# Minibinder variants against dTDP-4-dehydrorhamnose 3,5-epimerase

This site on dTDP-4-dehydrorhamnose 3,5-epimerase mixes nonpolar side chains, charged residues and exposed backbone across several strands and loops. A binder has to cover the greasy parts while replacing the hydrogen bonds that polar groups would otherwise make with water. All structures and binding outcomes here are computational estimates, and none has been measured.

Target sequence: MEFIPTAIPDVVLIVPRVFGDDRGFFLETYRQDVFEAACGPVNFVQDNHSGSRQGTLRGLHYQLRQAQGKLVRAVVGEIFDVAVDIRQGSPTFGRWVGARLSAENKHQLWVPAGFAHGFYVLSAWAEVFYKASNYYFPEWERGIRWDDPAIGIAWPLAEGGTPLLSEKDQRNPSLAEAETYPIGWNSEEEE

Starting minibinder, 63 residues: MTIEEQIEEHLERMKREYGGEAELLTAAPIAPGSKIYLVMYVVRANIDGRDVEIFQNFYVRKQ

Here is the predicted structure of the unmutated complex.
Amino acid sequence: MEFIPTAIPDVVLIVPRVFGDDRGFFLETYRQDVFEAACGPVNFVQDNHSGSRQGTLRGLHYQLRQAQGKLVRAVVGEIFDVAVDIRQGSPTFGRWVGARLSAENKHQLWVPAGFAHGFYVLSAWAEVFYKASNYYFPEWERGIRWDDPAIGIAWPLAEGGTPLLSEKDQRNPSLAEAETYPIGWNSEEEE
Amino acid sequence: MTIEEQIEEHLERMKREYGGEAELLTAAPIAPGSKIYLVMYVVRANIDGRDVEIFQNFYVRKQ
């Protein structure tokens, strides 16, 4: 299992070892010992599974209190997965990293607490699975507009350029207007 | 350094850090007339026999 730091070092691309033959494949998708050695201690408390059709964009989402780290993978299909640093005072505030996650490549993205998360569905259908480091608290759920030009995410949109969005995701504020993690925020001390 | 030189220096550093290739996708000012450019690129490398692809960005200032 390879842990590959991105340009935002807290965001990690994870490449599991896959064992396979003509009958199929096996892989370990999560090992606490090697994950914590690479990414630091995390207590995963909830697993989520979603299914979405091609062109669906979900995000950018975060939980302002009870902040969530998310270990994300695609179990069916392919997505473009994105993490955005929204920690005020961070040297990488407002920057993003993206990766293609698919059932075929088996890659995962570690999106730590302090980051907003979103994905865009590239395949006809995709099923996204993630482990979360905190429970869902709807009163603390926040969003940032997916197409904020100050962030500049290079979504691989289909020709015609309009993703399928929930009503809520259509109404998210810009990064400049959004309530984000304040200077000095630390997930270990605050949640 | 020019914008072009700053981008080339960054991409060469990425090639070395990942042991692979780095490809410029776009470079544009963040707003009309801004001296700050948002630069998007992709890194492609083979790490431990596995192909990886990471989409990243950085800012450069026109001097």

The binder meets the target mainly through its second and third strands, with a further contact from its first helix. Each variant is compared with the baseline, meaning the best design so far, and its swaps carry forward only if it improves on that design.

Variant 1. V52G+Q56V lowers predicted affinity relative to the baseline. In the binder's third strand, V52 lies against target I4 and L13, while Q56 contacts target A7 and hydrogen-bonds to its backbone. The variant has no reliable modelled placement. Glycine removes nonpolar surface and tends to destabilize strands, and valine lacks the amide, so either swap could be responsible.

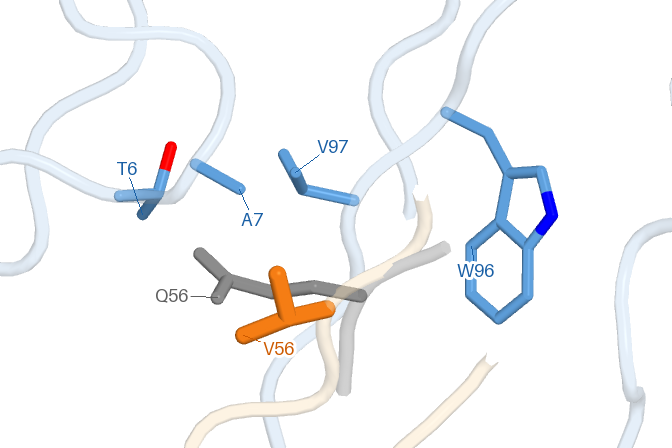
Q56V near target T6, A7, W96 and V97, with the old side chain gray, the new one orange and target residues blue. Here and below, any dashes link polar atoms that lie close in one sampled model; the discussion ignores those that don't recur across predictions.

Variant 2. For M40Q+F55L, predicted binding moves downward. Binder M40, in the second strand, touches target W96, G152 and A154. Binder F55, in the third, rests against target F80, W96, G98 and R100 and pairs with G98 backbone to backbone. No dependable bound arrangement emerges, perhaps because a polar amide and a smaller leucine cover this aromatic patch poorly.

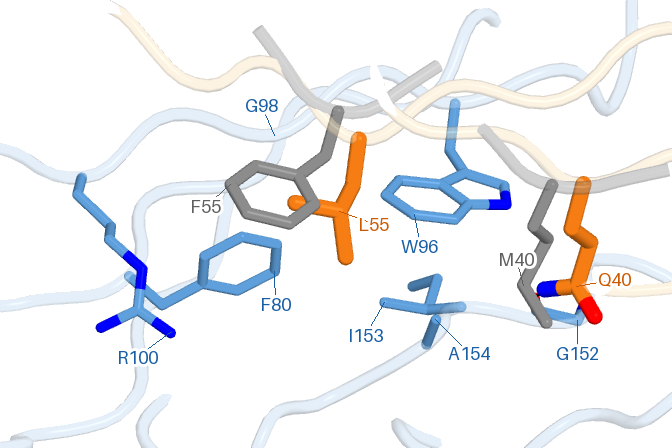
M40Q+F55L with target F80, W96, G98, R100, G152 and A154.

Variant 3. The computed binding call for L38M+N57K is a loss. Binder L38, in the second strand, meets target G152, and N57, in the third, lies against target W96 and makes a backbone hydrogen bond to target R95. The new contacts are uncertain. Lysine may be repelled by that arginine, though its effect cannot be separated from the methionine's.

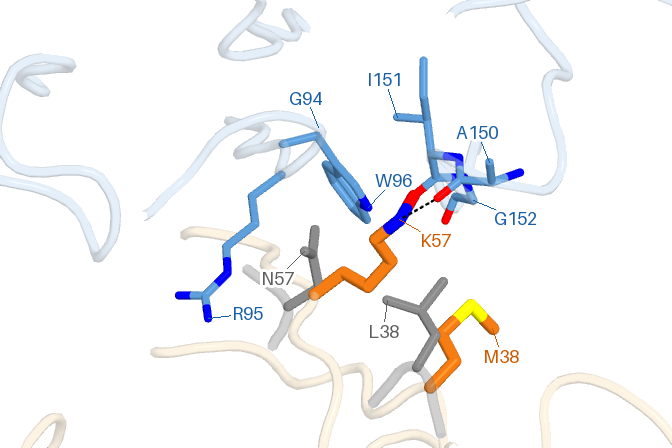
L38M+N57K with target R95, W96, I151 and G152.

Variant 4. Under Y18R+Y59F, predicted affinity goes down. Binder Y18, on the first helix, touches target I4 and hydrogen-bonds to the backbone of target P5. Binder Y59, in the third strand, lies along target R95 and bonds to the backbone of target A150. The variant cannot be placed with confidence. Trading one ring for a charge and removing the other's hydroxyl are both plausible costs.

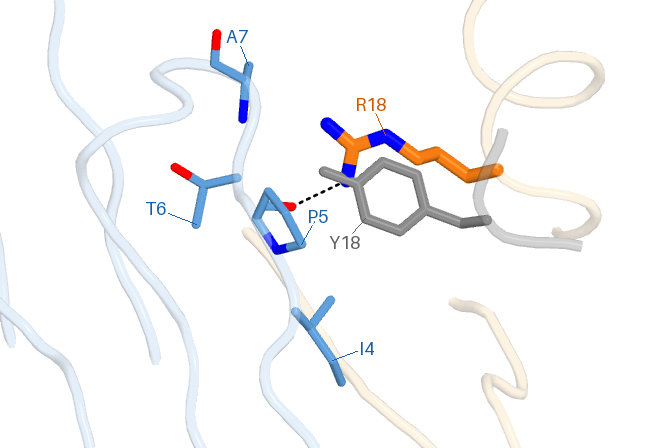
Y18R beside target I4, P5, T6 and A7.

Variant 5. Judged against the baseline, F55L+N57Q has a looser predicted hold. Both original binder residues contact target W96, and both make hydrogen bonds through backbone. Leucine gives up the flat aromatic face, while glutamine moves the amide out by one carbon. Either might spoil the fit, but the modelled complex is too uncertain to show how.

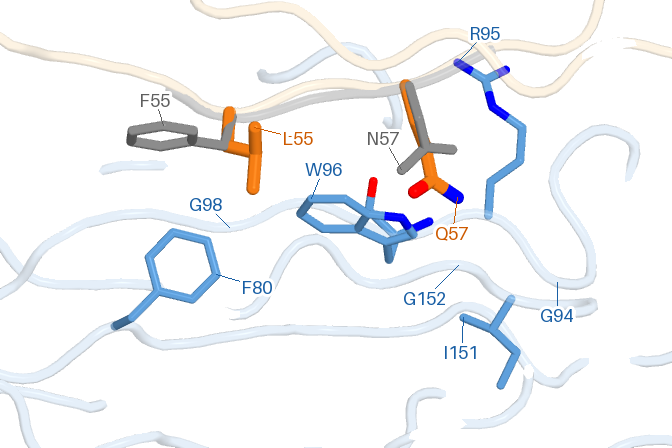
F55L+N57Q laid onto the earlier design's pose, with target F80, R95, W96 and G98.

Variant 6. L38A+D51F brings a large improvement in predicted affinity. Binder A38 gives up leucine's contact with target G152, and F51, in the third strand, only grazes target H107, as the aspartate does. Elsewhere, binder N57 gains a hydrogen bond to the backbone of target I151, and binder Y59 gains one to that of target G94. Less bulk at position 38 may let the strand settle closer, although neither swap is tested alone. Both enter the baseline.

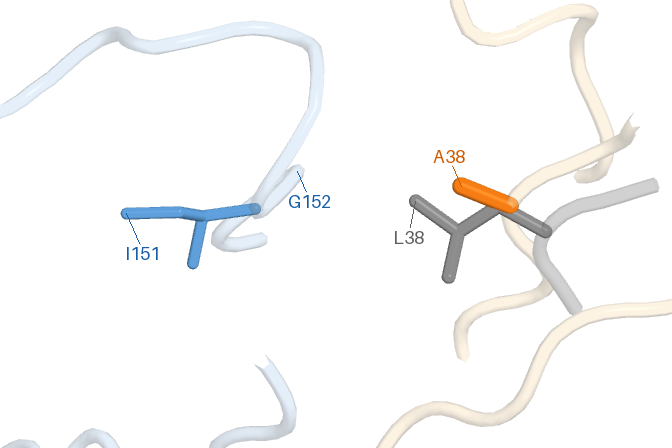
L38A beside target I151 and G152.

Variant 7. With F55E+F58Y, predicted binding turns sharply downward. Binder F55 covers target F80, W96 and G98, whereas its neighbor F58 hardly reaches target R95. The variant finds no convincing position on the target. The likelier cause is glutamate, whose charge is costly to bury against aromatic rings, but the tyrosine may contribute.

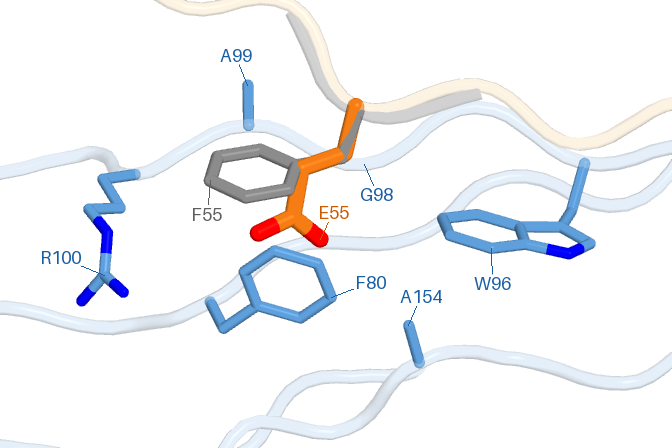
F55E laid onto the earlier design's pose, with target F80, W96, G98 and R100.

Variant 8. The prediction for I47Y+N57D is a loss of binding. In the binder's second strand, Y47 keeps isoleucine's contact with target I4. Binder D57 forms a salt bridge with target R95 and a hydrogen bond to target W96, but loses asparagine's packing against W96 and its bonds to the target backbone at W96 and I151. Binder M40 also leaves target G152. Aspartate's side chain cannot donate hydrogen bonds, which may outweigh the new charge pair.

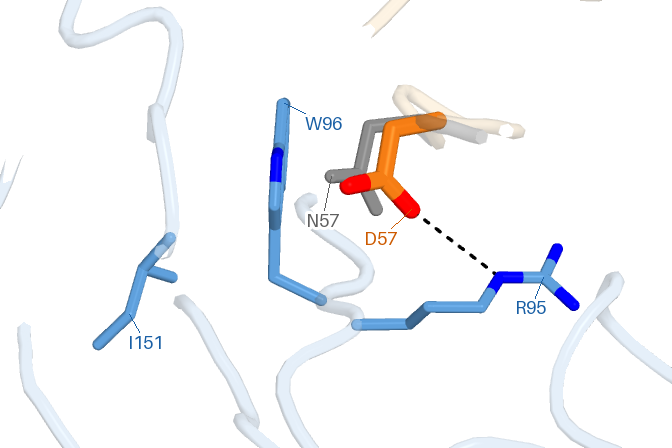
N57D with target R95, W96 and I151.

Variant 9. Under I54V+N57Q, expected affinity falls steeply. Binder I54, in the third strand, sits against target T6 and L13, and binder N57 bonds with target R95, W96 and I151. No trustworthy complex is predicted. Glutamine at 57 again accompanies a decline, suggesting that the amide's reach matters, though valine's smaller surface could also hurt.

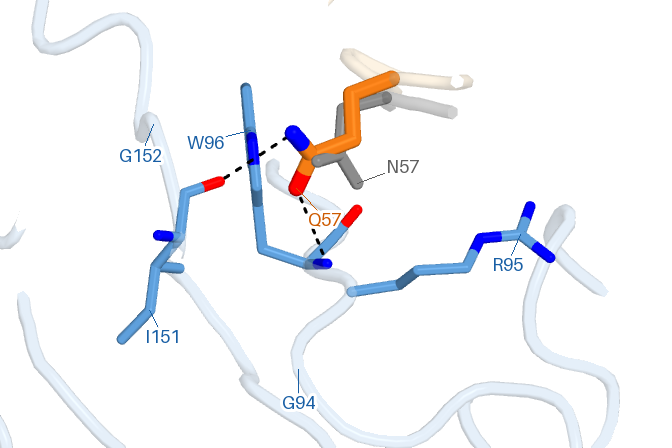
N57Q among target G94, R95, W96, I151 and G152.

Variant 10. Compared with the baseline, the modelled hold of Y18W+Q56W is far looser. Binder Y18 and Q56 hydrogen-bond to the target backbone at P5 and A7, respectively. Two bulky indoles may crowd this stretch and fail to reproduce those bonds, although the variant's own contacts remain unresolved.

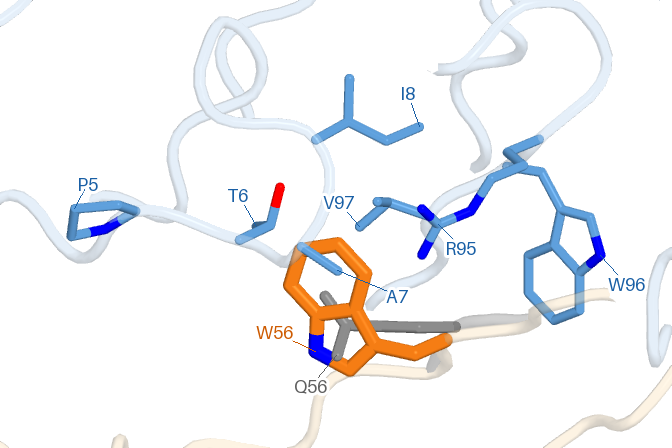
Q56W laid onto the earlier design's pose, with target P5, T6, A7, W96 and V97.

Variant 11. M40I+A45F improves on the baseline's predicted affinity. Binder I40 retains target W96 and A154 but drops G152. In the second strand, F45 reaches target I4, where alanine makes no lasting contact. Binder I47 picks up target E2, while binder V52 loses target L13 and binder N57 loses its bond to target I151. Added nonpolar cover over target I4 may outweigh these losses. Both swaps carry forward.

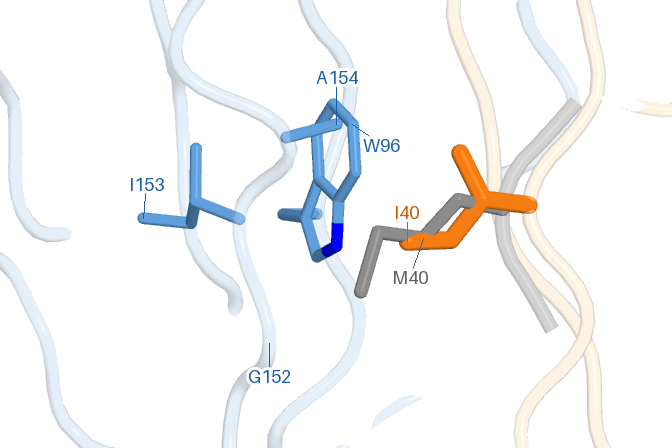
M40I with target W96, G152, I153 and A154.

Variant 12. For I40A+R50K, the direction of predicted binding is upward. Binder A40 still touches target W96 but releases target A154. In the third strand, K50 preserves arginine's contact with target V15 and its bond to the backbone of target P16. Binder L25 and I30 now reach target A154 and A150, respectively, while binder Y18 leaves target I4. A smaller residue at 40 may let this target loop approach more closely. Both swaps join the baseline.

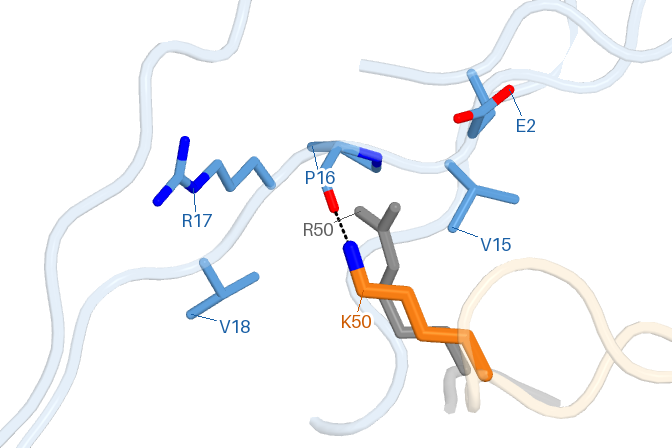
R50K with target E2, V15, P16, R17 and V18.

Variant 13. The computed call for I47V+Q56E is essentially no change in binding. Binder V47 still meets target E2 and I4, and E56 keeps the contact and hydrogen bond with target A7. Binder Y18 shifts its bond from the backbone of target P5 to that of A7. Similar shapes appear to do similar work here, and the baseline stays.

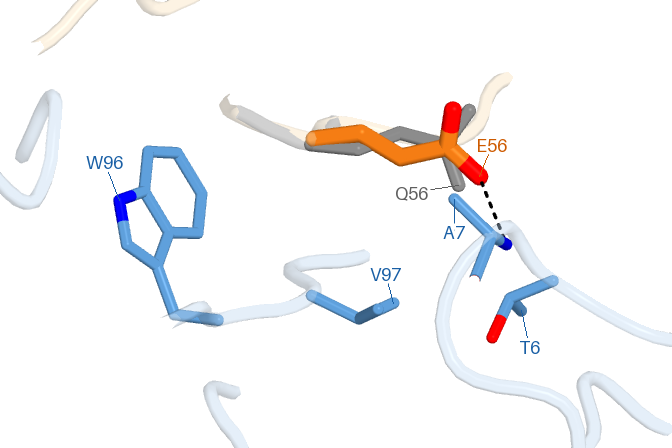
Q56E near target T6, A7, W96 and V97.

Variant 14. Under Y41R+Y59A, predicted affinity drops sharply. Binder position 41, in the second strand, only brushes target A7 with either residue. Binder Y59 lies along target R95 and bonds to the target backbone at G94 and A150, whereas alanine loses both bonds and most of the packing. Binder N57 also trades its backbone bond to target R95 for a bond to target I151. The contacts point to the loss of Y59 as the main cost.

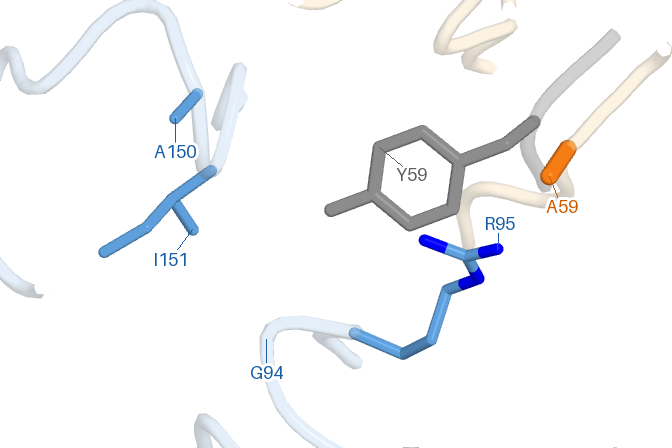
Y59A with target G94, R95, A150 and I151.

Variant 15. Against the baseline, A40Y+Y59V has a much looser predicted hold. Binder Y40 keeps target W96, reaches target G152 and bonds to its backbone, but V59 makes no sustained contact. Binder L25 and I30 come away from target A154 and A150. The new bond apparently cannot offset the missing Y59 interactions, and bulk at 40 may itself prop the surfaces apart.

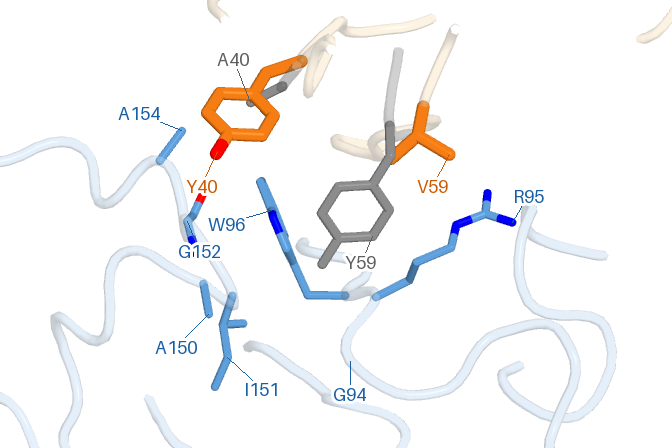
A40Y+Y59V with target G94, R95, W96, A150, G152 and A154.

Variant 16. F51L+V52T shows no real departure from the baseline's predicted affinity. Binder L51 skims target H107 just as phenylalanine does, so the ring seems dispensable. Binder T52 touches target H107 in place of I4, and binder D48 no longer sits near the like charge of target E2. These small changes may cancel, and neither swap is kept.

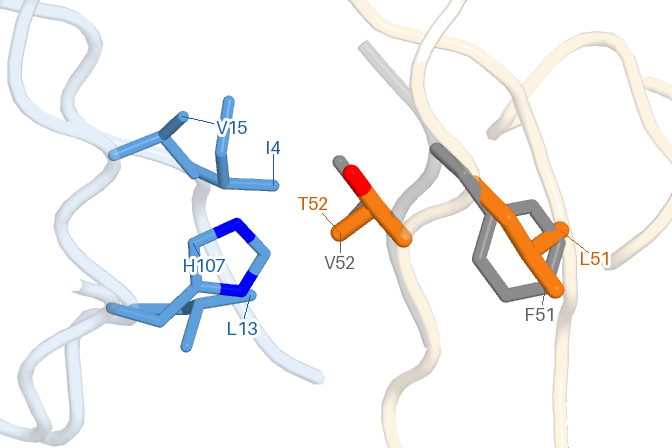
F51L+V52T with target I4, L13, V15 and H107.

Variant 17. With V52I+I54L, predicted binding stays about level. Binder I52 keeps valine's contact with target I4, and L54 keeps isoleucine's with target T6 and L13. This patch seems to accept modest reshaping of aliphatic side chains without rewarding it. The baseline is unchanged.

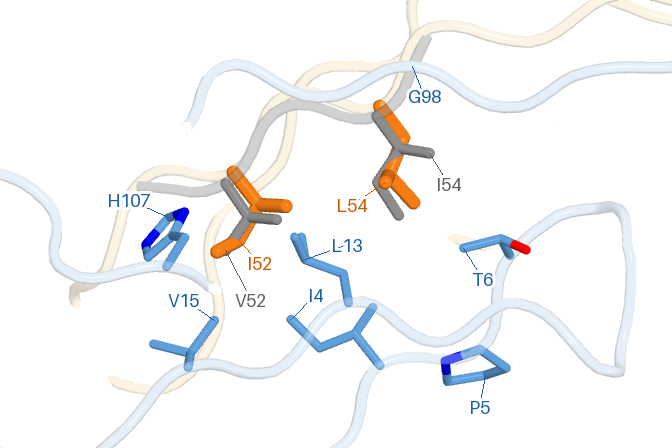
V52I+I54L with target I4, T6, L13 and V15.

Variant 18. The computed binding call for I54Y+Y59V is a large loss. Binder Y54 still meets target T6 and L13, but V59 loses the interactions with target G94, R95 and A150. Binder Y18, F45 and I47 also lose their links to target P5, I4 and E2, respectively. Removing Y59 probably accounts for much of the decline, and the larger ring at 54 may displace its neighbors.

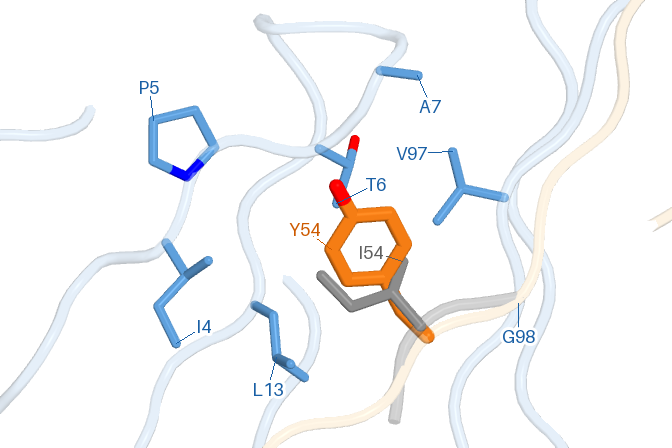
I54Y with target I4, P5, T6, A7 and L13.

The best design overall is variant 12, which differs from the start by L38A+M40A+A45F+R50K+D51F. It is predicted to bind far better than the start, and its interface is modelled with confidence.

Final sequence: MTIEEQIEEHLERMKREYGGEAELLTAAPIAPGSKIYAVAYVVRFNIDGKFVEIFQNFYVRKQ

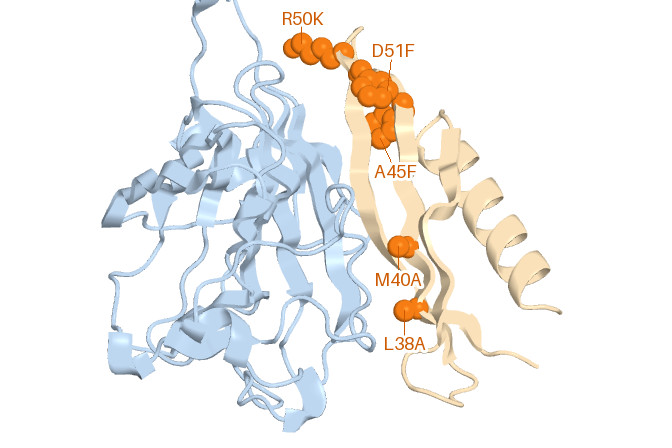
The whole final complex, with the target pale blue, the binder pale orange and side chains that differ from the start as orange spheres.

The predictions favor a binder whose third strand carries the interface. That means an aromatic F55 over target F80 and W96, paired with the backbone of target G98, and a short, neutral N57 amide beside target R95 and W96. It also means Y59, with its ring along target R95 and hydrogen bonds to the target backbone at G94 and A150. Every variant that alters one of these positions fares worse, although each also carries a second swap.

Around this core, the predictions favor small side chains at binder positions 38 and 40, facing the target loop from A150 to A154, and nonpolar cover for target I4 and L13 from positions 45, 47, 52 and 54. Binder Y18, K50 and Q56 add hydrogen bonds to exposed target backbone. Conservative swaps at 47, 51, 52, 54 and 56 can be tolerated. The changes to avoid are a charge or a smaller side chain at 55, a charge or extra length at 57, any loss of the tyrosine at 59, and paired tryptophans at 18 and 56.